User: A phenylalanine in a loop of bacterial flavodoxin stands out at this site, among acidic residues and near a tyrosine. I have a small helical binder for it.
Flavodoxin target: MKTIIIYGTTTGNTEDVAKLIGQEIEDSEVVDVSSFEFDTITDYDLILLGSATFGFGELQDEWEEKADALDLYDISKKRVGIFGTGDQVSYPDSFAGSLSHLYNKVVESEAKIVGKTSTEGYDFEESESVVDGKFVGLVIDEDNQAQLTNKRVSDWVKQIKEEIA
Starting binder: SLALRQRLARLKVRALIRKYRRYLIESNLSEEEQEEAIERFIEELEEFKKGQDPESQAFIDRLIRILRKSPEKLTKEQ

Computed backbone of the complex, before any changes:
């Protein structure tokens, strides 16, 4: 399954997560959203979208500039997974909210969301990225739970492969 | 429709967040000037809230509460 991993990062944490995901998927490319050519997006079967979270749940700046490009191409027959980074201790009321904005774009495109994950093992109050009791994708907290990142990524890729099989 | 109005409200709030985050990052503001910018942001949110449905109002009120508690976090990466 041909895979594109598109990340938006400012301090590098989300890029690091994107690269870890790419290491688990053999037929994958990892690309910064600022450099991605969106007119090629229909060439891929699995699309993974990742963003850092700013302030009280905002998309990373380059994603903010580029996200509307998702509306220009028909991805309704594709599977889309979402990932992002956040800090549940310092931002307990808006933890990792950036994923919700990518989620809304994907839902509008009628693509199939894969890789929704449990909130078990996190400690926060509110997140816009929780829908029907689950995160809409993979949430990584490098500041407070870095020791869990590798397992969370590996389990997520396994889960996605099972969902698309 | 209500769903469309709620989406438009979220888009407007996001535009305000980007406006003030950019202003705070790119300006060389004194501490007092930063506080004034946060108060203007809250004031715009309060004014915009007046025309919104109850759920959008609750969302905006939560944002205002967070801004008053920890305004310095507006410009930071989580």

Model: That is target F56, which the binder's L63, I66, L67, K73 and L74 surround. Binder arginines face the acidic residues, and the tail reaches into the loops around target T11 and T53. Every structure and binding outcome here is computed, and none is measured.

User: Is K73L in the binder a neutral change as far as binding goes?

Model: No, it is predicted to be highly beneficial, and this candidate becomes the running best. In helix 4, the lysine lies against target F56 and Y91 and hydrogen-bonds to the S90 backbone. Leucine keeps both ring contacts and makes a backbone hydrogen bond to Y91 instead. An uncharged, greasy side chain probably suits these aromatic neighbours better.

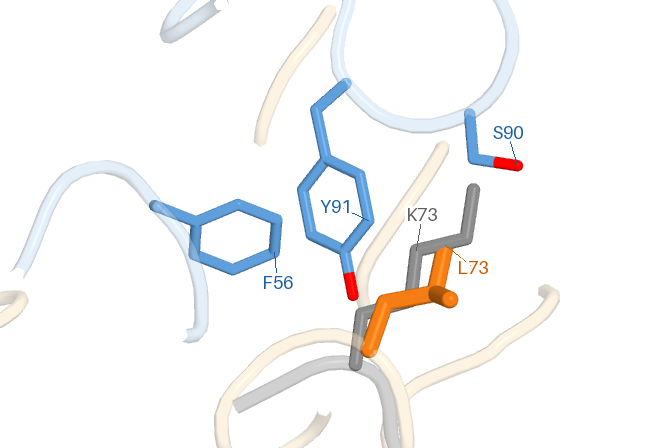
K73L beside target F56, S90 and Y91, with the old side chain gray, the new one orange and target residues blue. Each close-up shows one of several predicted models, with close polar atoms joined by dashes; the text counts only contacts that most of the models share.

User: Should I expect R62S/L63G/L73R/L74I to leave binding intact, or change it?

Model: Expect a change, much for the worse, so the running best stays. In helix 3, serine gives up salt bridges to target D93 and E126, and glycine only grazes F56. In helix 4, R73 pairs with target D93 but leaves F56, as does I74. Uncovering that ring is a plausible cause, though the replacements cannot be judged separately.

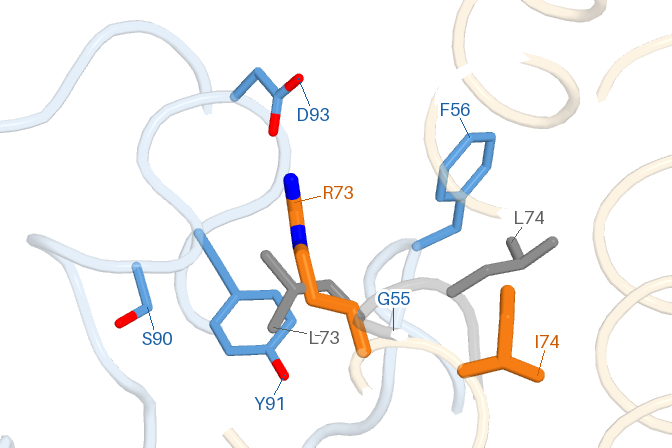
L73R and L74I, with target G55, F56, S90, Y91 and D93.

User: Comment on whether F59D favours or disfavours binding.

Model: It disfavours predicted binding and is dropped. This helix 3 phenylalanine rests against target D93 and E126. Aspartate makes no lasting contact, and binder R62 loses its salt bridge to E126. The acidic patch probably repels the added negative charge.

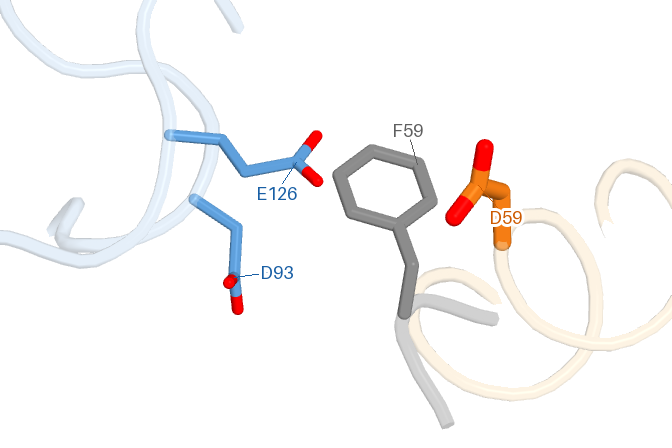
F59D near target D93 and E126.

User: Is I66T likely to make the binder stickier?

Model: No, predicted binding is about the same, so I66 stays. Both side chains reach target F56 from helix 3. Threonine is branched like isoleucine and keeps a methyl group, which may be enough here.

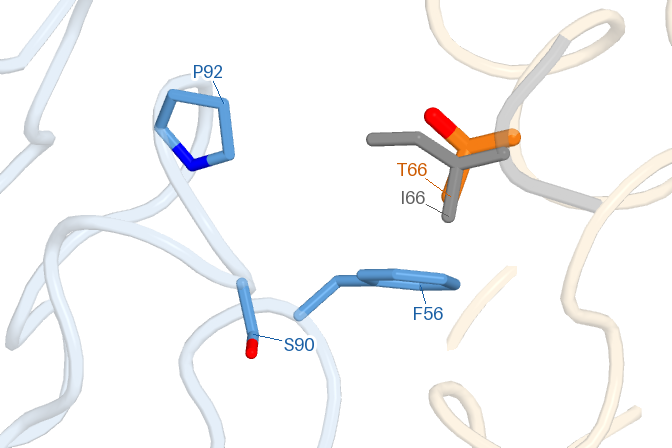
I66T with target F56, S90 and P92.

User: Could R14H cost the binder some of its grip?

Model: No, the modelled grip tightens, giving a new running best. In the previous best, this helix 1 arginine lies along target E128 and forms a salt bridge with it. Histidine hydrogen-bonds to both E58 and E128 and nestles against target H101. The compact polar ring seems to fit between these residues better than a long, flexible chain.

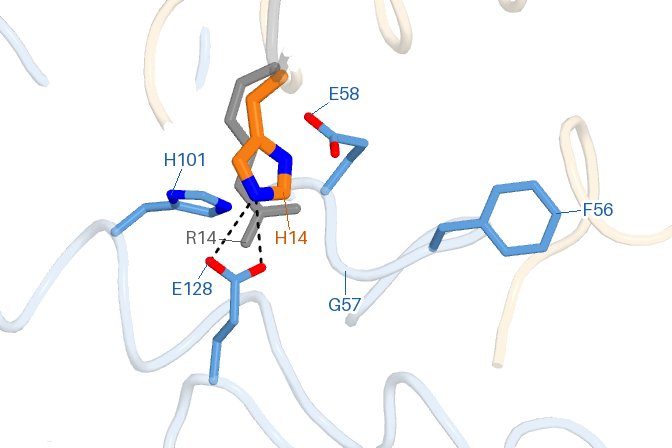
R14H among target F56, G57, E58, H101 and E128, with the old binder laid onto the new pose.

User: True or false: with F59Y/L73R/L74F/K76A, the binder no longer binds as well as the running best.

Model: True, it is predicted to bind far less well, and the candidate is set aside. Y59 only skims target E128, which the phenylalanine rests against. R73 hydrogen-bonds to the target's S90 backbone but loses F56 and the backbone bond to Y91. F74 still meets F56, and A76 keeps the backbone bond to target G55. Position 73 is a reasonable suspect, though it is not isolated here.

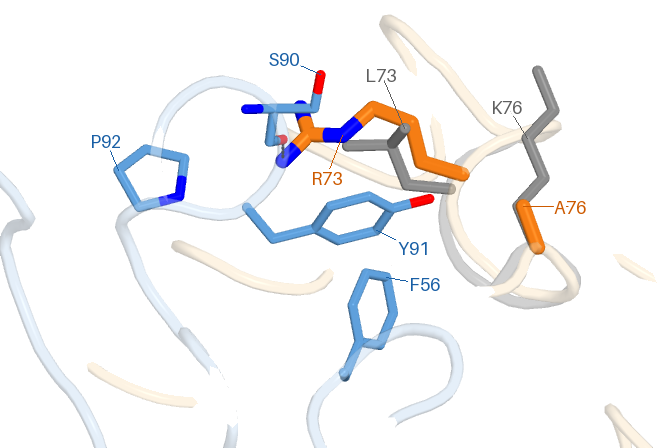
L73R and K76A, with target F56, S90, Y91 and P92.

User: Is R18Y neutral for binding?

Model: No, it is predicted to be detrimental, so R18 stays. From helix 1, arginine forms salt bridges with target E58 and E64, whereas tyrosine merely leans on E64. These carboxylates appear to favour a positive partner.

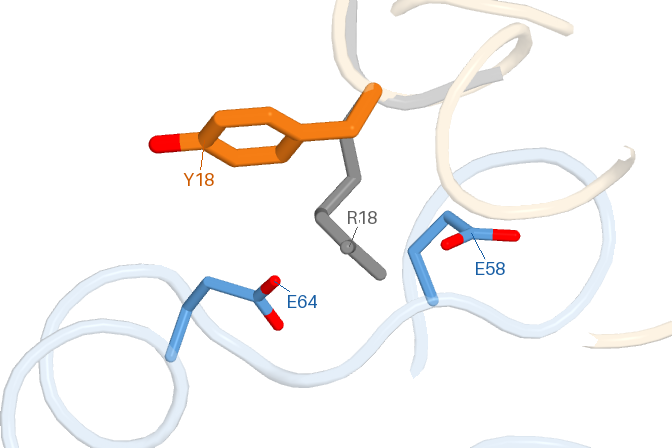
R18Y beside target E58 and E64.

User: Should I expect R21M/F59W/L63R/K76R to preserve binding, or change it?

Model: Expect a change for the better, and all four replacements join the running best. In helix 1, M21 gives up a salt bridge to target D61, keeps touching F54 and adds E58. R63 still lies against target F56 and now hydrogen-bonds to its backbone. W59 only brushes the target, as does R76 in the tail, which loses the backbone bond to G55. With gains and losses mixed, no single replacement earns the credit.

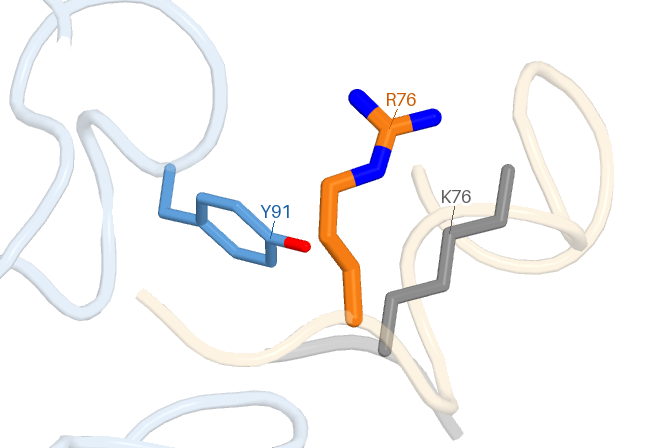
K76R near target Y91.

User: Does L67A favour or disfavour binding?

Model: It does neither in the predictions, and L67 is kept. Alanine still touches target F56 from helix 3, so leucine's extra bulk seems dispensable.

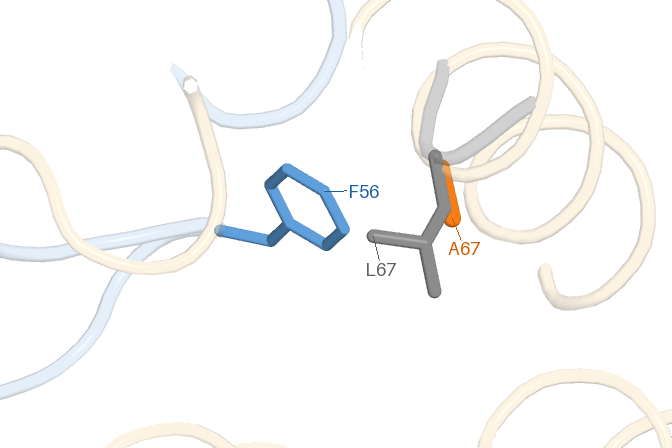
L67A next to target F56.

User: Is R18H/R62K/R76H/E77D likely to make the binder stickier?

Model: No, it is predicted to be less sticky and is not carried forward. H18 trades the salt bridge with target E64 for a hydrogen bond to D61. K62 pairs with target D93 and E126, and H76 remains peripheral. In the tail, E77 hydrogen-bonds to target T9, T11 and the backbone of T10 and T11, while the shorter D77 keeps only the bonds to T11. Reduced reach there and the lost charge at 18 may both contribute.

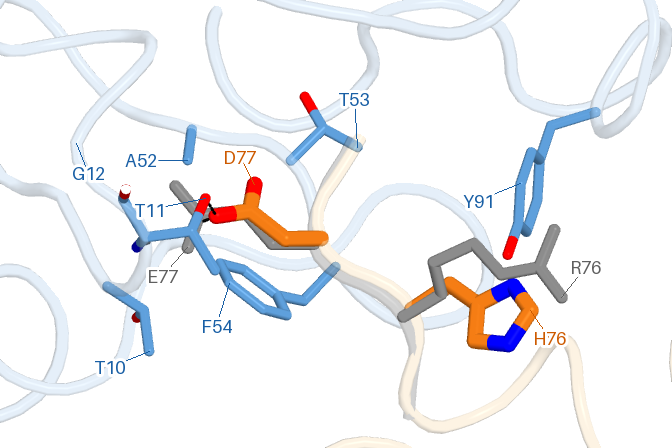
E77D and R76H, with target T10, T11, G12, A52, T53, F54 and Y91.

User: Could R7A/H14R/A15V/W59F cost the binder some grip?

Model: Yes, the modelled grip loosens greatly, and the running best stands. Positions 7 and 59 lose only faint contacts, and 15 is away from the target either way. R14 replaces histidine's hydrogen bonds to target E58 and E128 with salt bridges. The contacts do not explain so large a drop, though its direction agrees with the earlier preference for histidine.

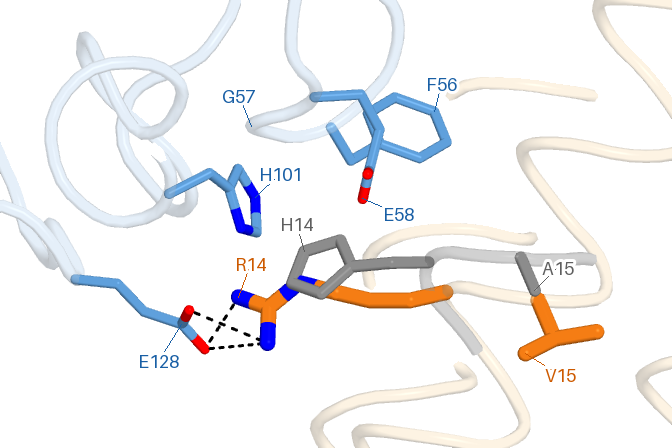
H14R and A15V, with target F56, G57, E58, H101 and E128.

User: True or false: H14R/E26R/R63L/L73K binds less well than the running best.

Model: True, far less well by prediction, so it is dropped. R14 pairs with target E58 and E128 but leaves H101, and R26 gains salt bridges to target D61 and E65. L63 touches F56 without the backbone hydrogen bond, while K73 stays against Y91 and bonds to the S90 backbone. Undoing both R14H and K73L, each favoured on its own, probably outweighs the new charge pairs.

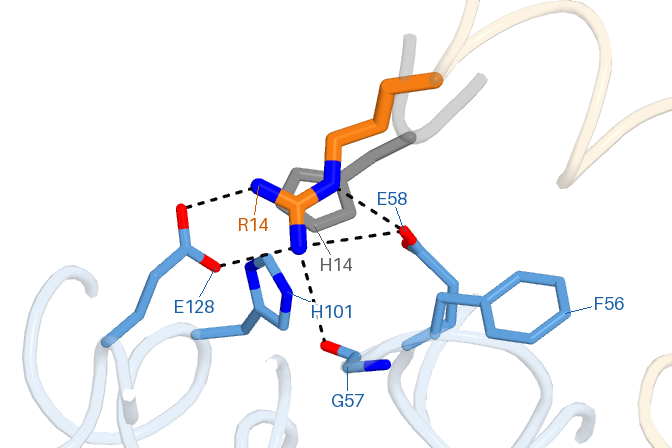
H14R among target F56, G57, E58, H101 and E128.

User: Is L67E a neutral change?

Model: Yes, it is predicted to be about neutral, and L67 remains. Glutamate touches target F56 as leucine does, perhaps through its carbon stem. Since alanine is also tolerated, this position seems undemanding.

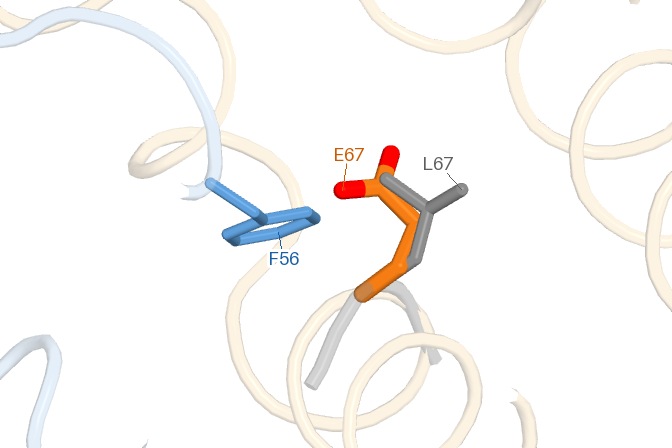
L67E next to target F56.

User: Should I expect I66V/L67I/R76N/E77A to leave binding intact?

Model: No, expect a change for the worse, so the running best holds. V66 and I67 both keep contact with target F56, and N76 restores the backbone bond to G55. A77 touches only target F54, losing all of glutamate's hydrogen bonds to the threonine loop. That loss is the likeliest cause, although other replacements accompany it.

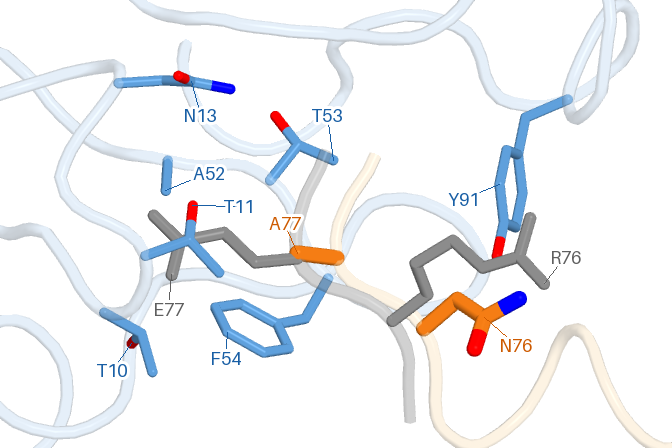
E77A and R76N, with target T10, T11, N13, A52, T53, F54 and Y91.

User: Comment on whether R10T favours or disfavours binding.

Model: It does neither by prediction, and R10 stays. This helix 1 arginine forms a salt bridge with target E128, which threonine hardly reaches, so that pairing seems to add little. Binder R63 also shifts its hydrogen bond from the target's F56 backbone to that of D93, as it does in both neutral candidates with only position 67 changed.

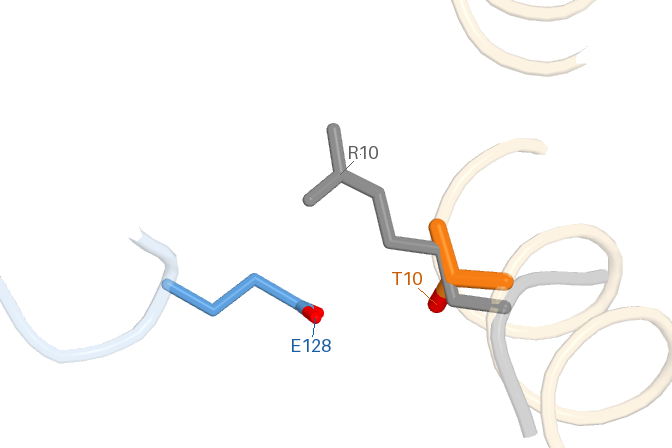
R10T near target E128.

User: Which design is best overall, and what does this target want?

Model: The best carries R14H/R21M/F59W/L63R/K73L/K76R. It is predicted to bind far better than the start, with a confidently modelled interface.
Final binder: SLALRQRLARLKVHALIRKYMRYLIESNLSEEEQEEAIERFIEELEEFKKGQDPESQAWIDRRIRILRKSPELLTREQ

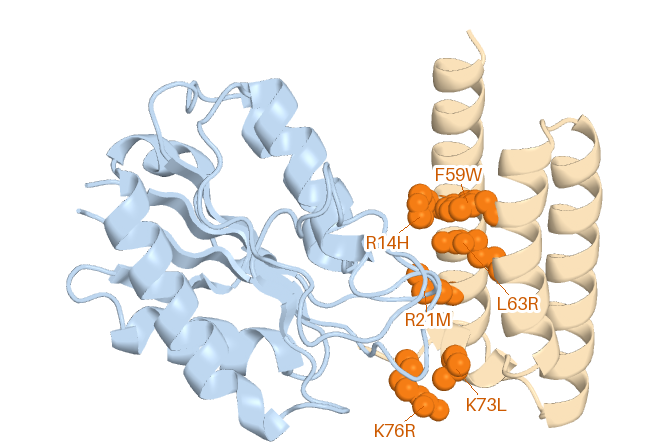
The final complex, with the target pale blue, the binder pale orange and side chains that differ from the start as orange spheres.

The clearest preferences in the predictions are leucine at binder 73 against target Y91, histidine at 14 between target E58, H101 and E128, and arginine at 18 facing target E58 and E64.

They also appear to favour keeping target F56 covered, as binder 17, 63, 66, 67 and 74 do, although 66 accepts threonine and 67 accepts alanine or glutamate. In the tail, glutamate at 77 looks suited to the target's T9 to T11 loop, on evidence from combined replacements only. Binder Q78 sits among target T53, G86, D87 and Y91 but is never varied. M21, W59, R63 and R76 are supported only as a group.

The predictions argue against aspartate at 59, tyrosine at 18, arginine at 14, lysine at 73, and probably arginine at 73 or a shorter side chain at 77. Even on this acidic surface, they favour a side chain that fits its spot over simply adding salt bridges.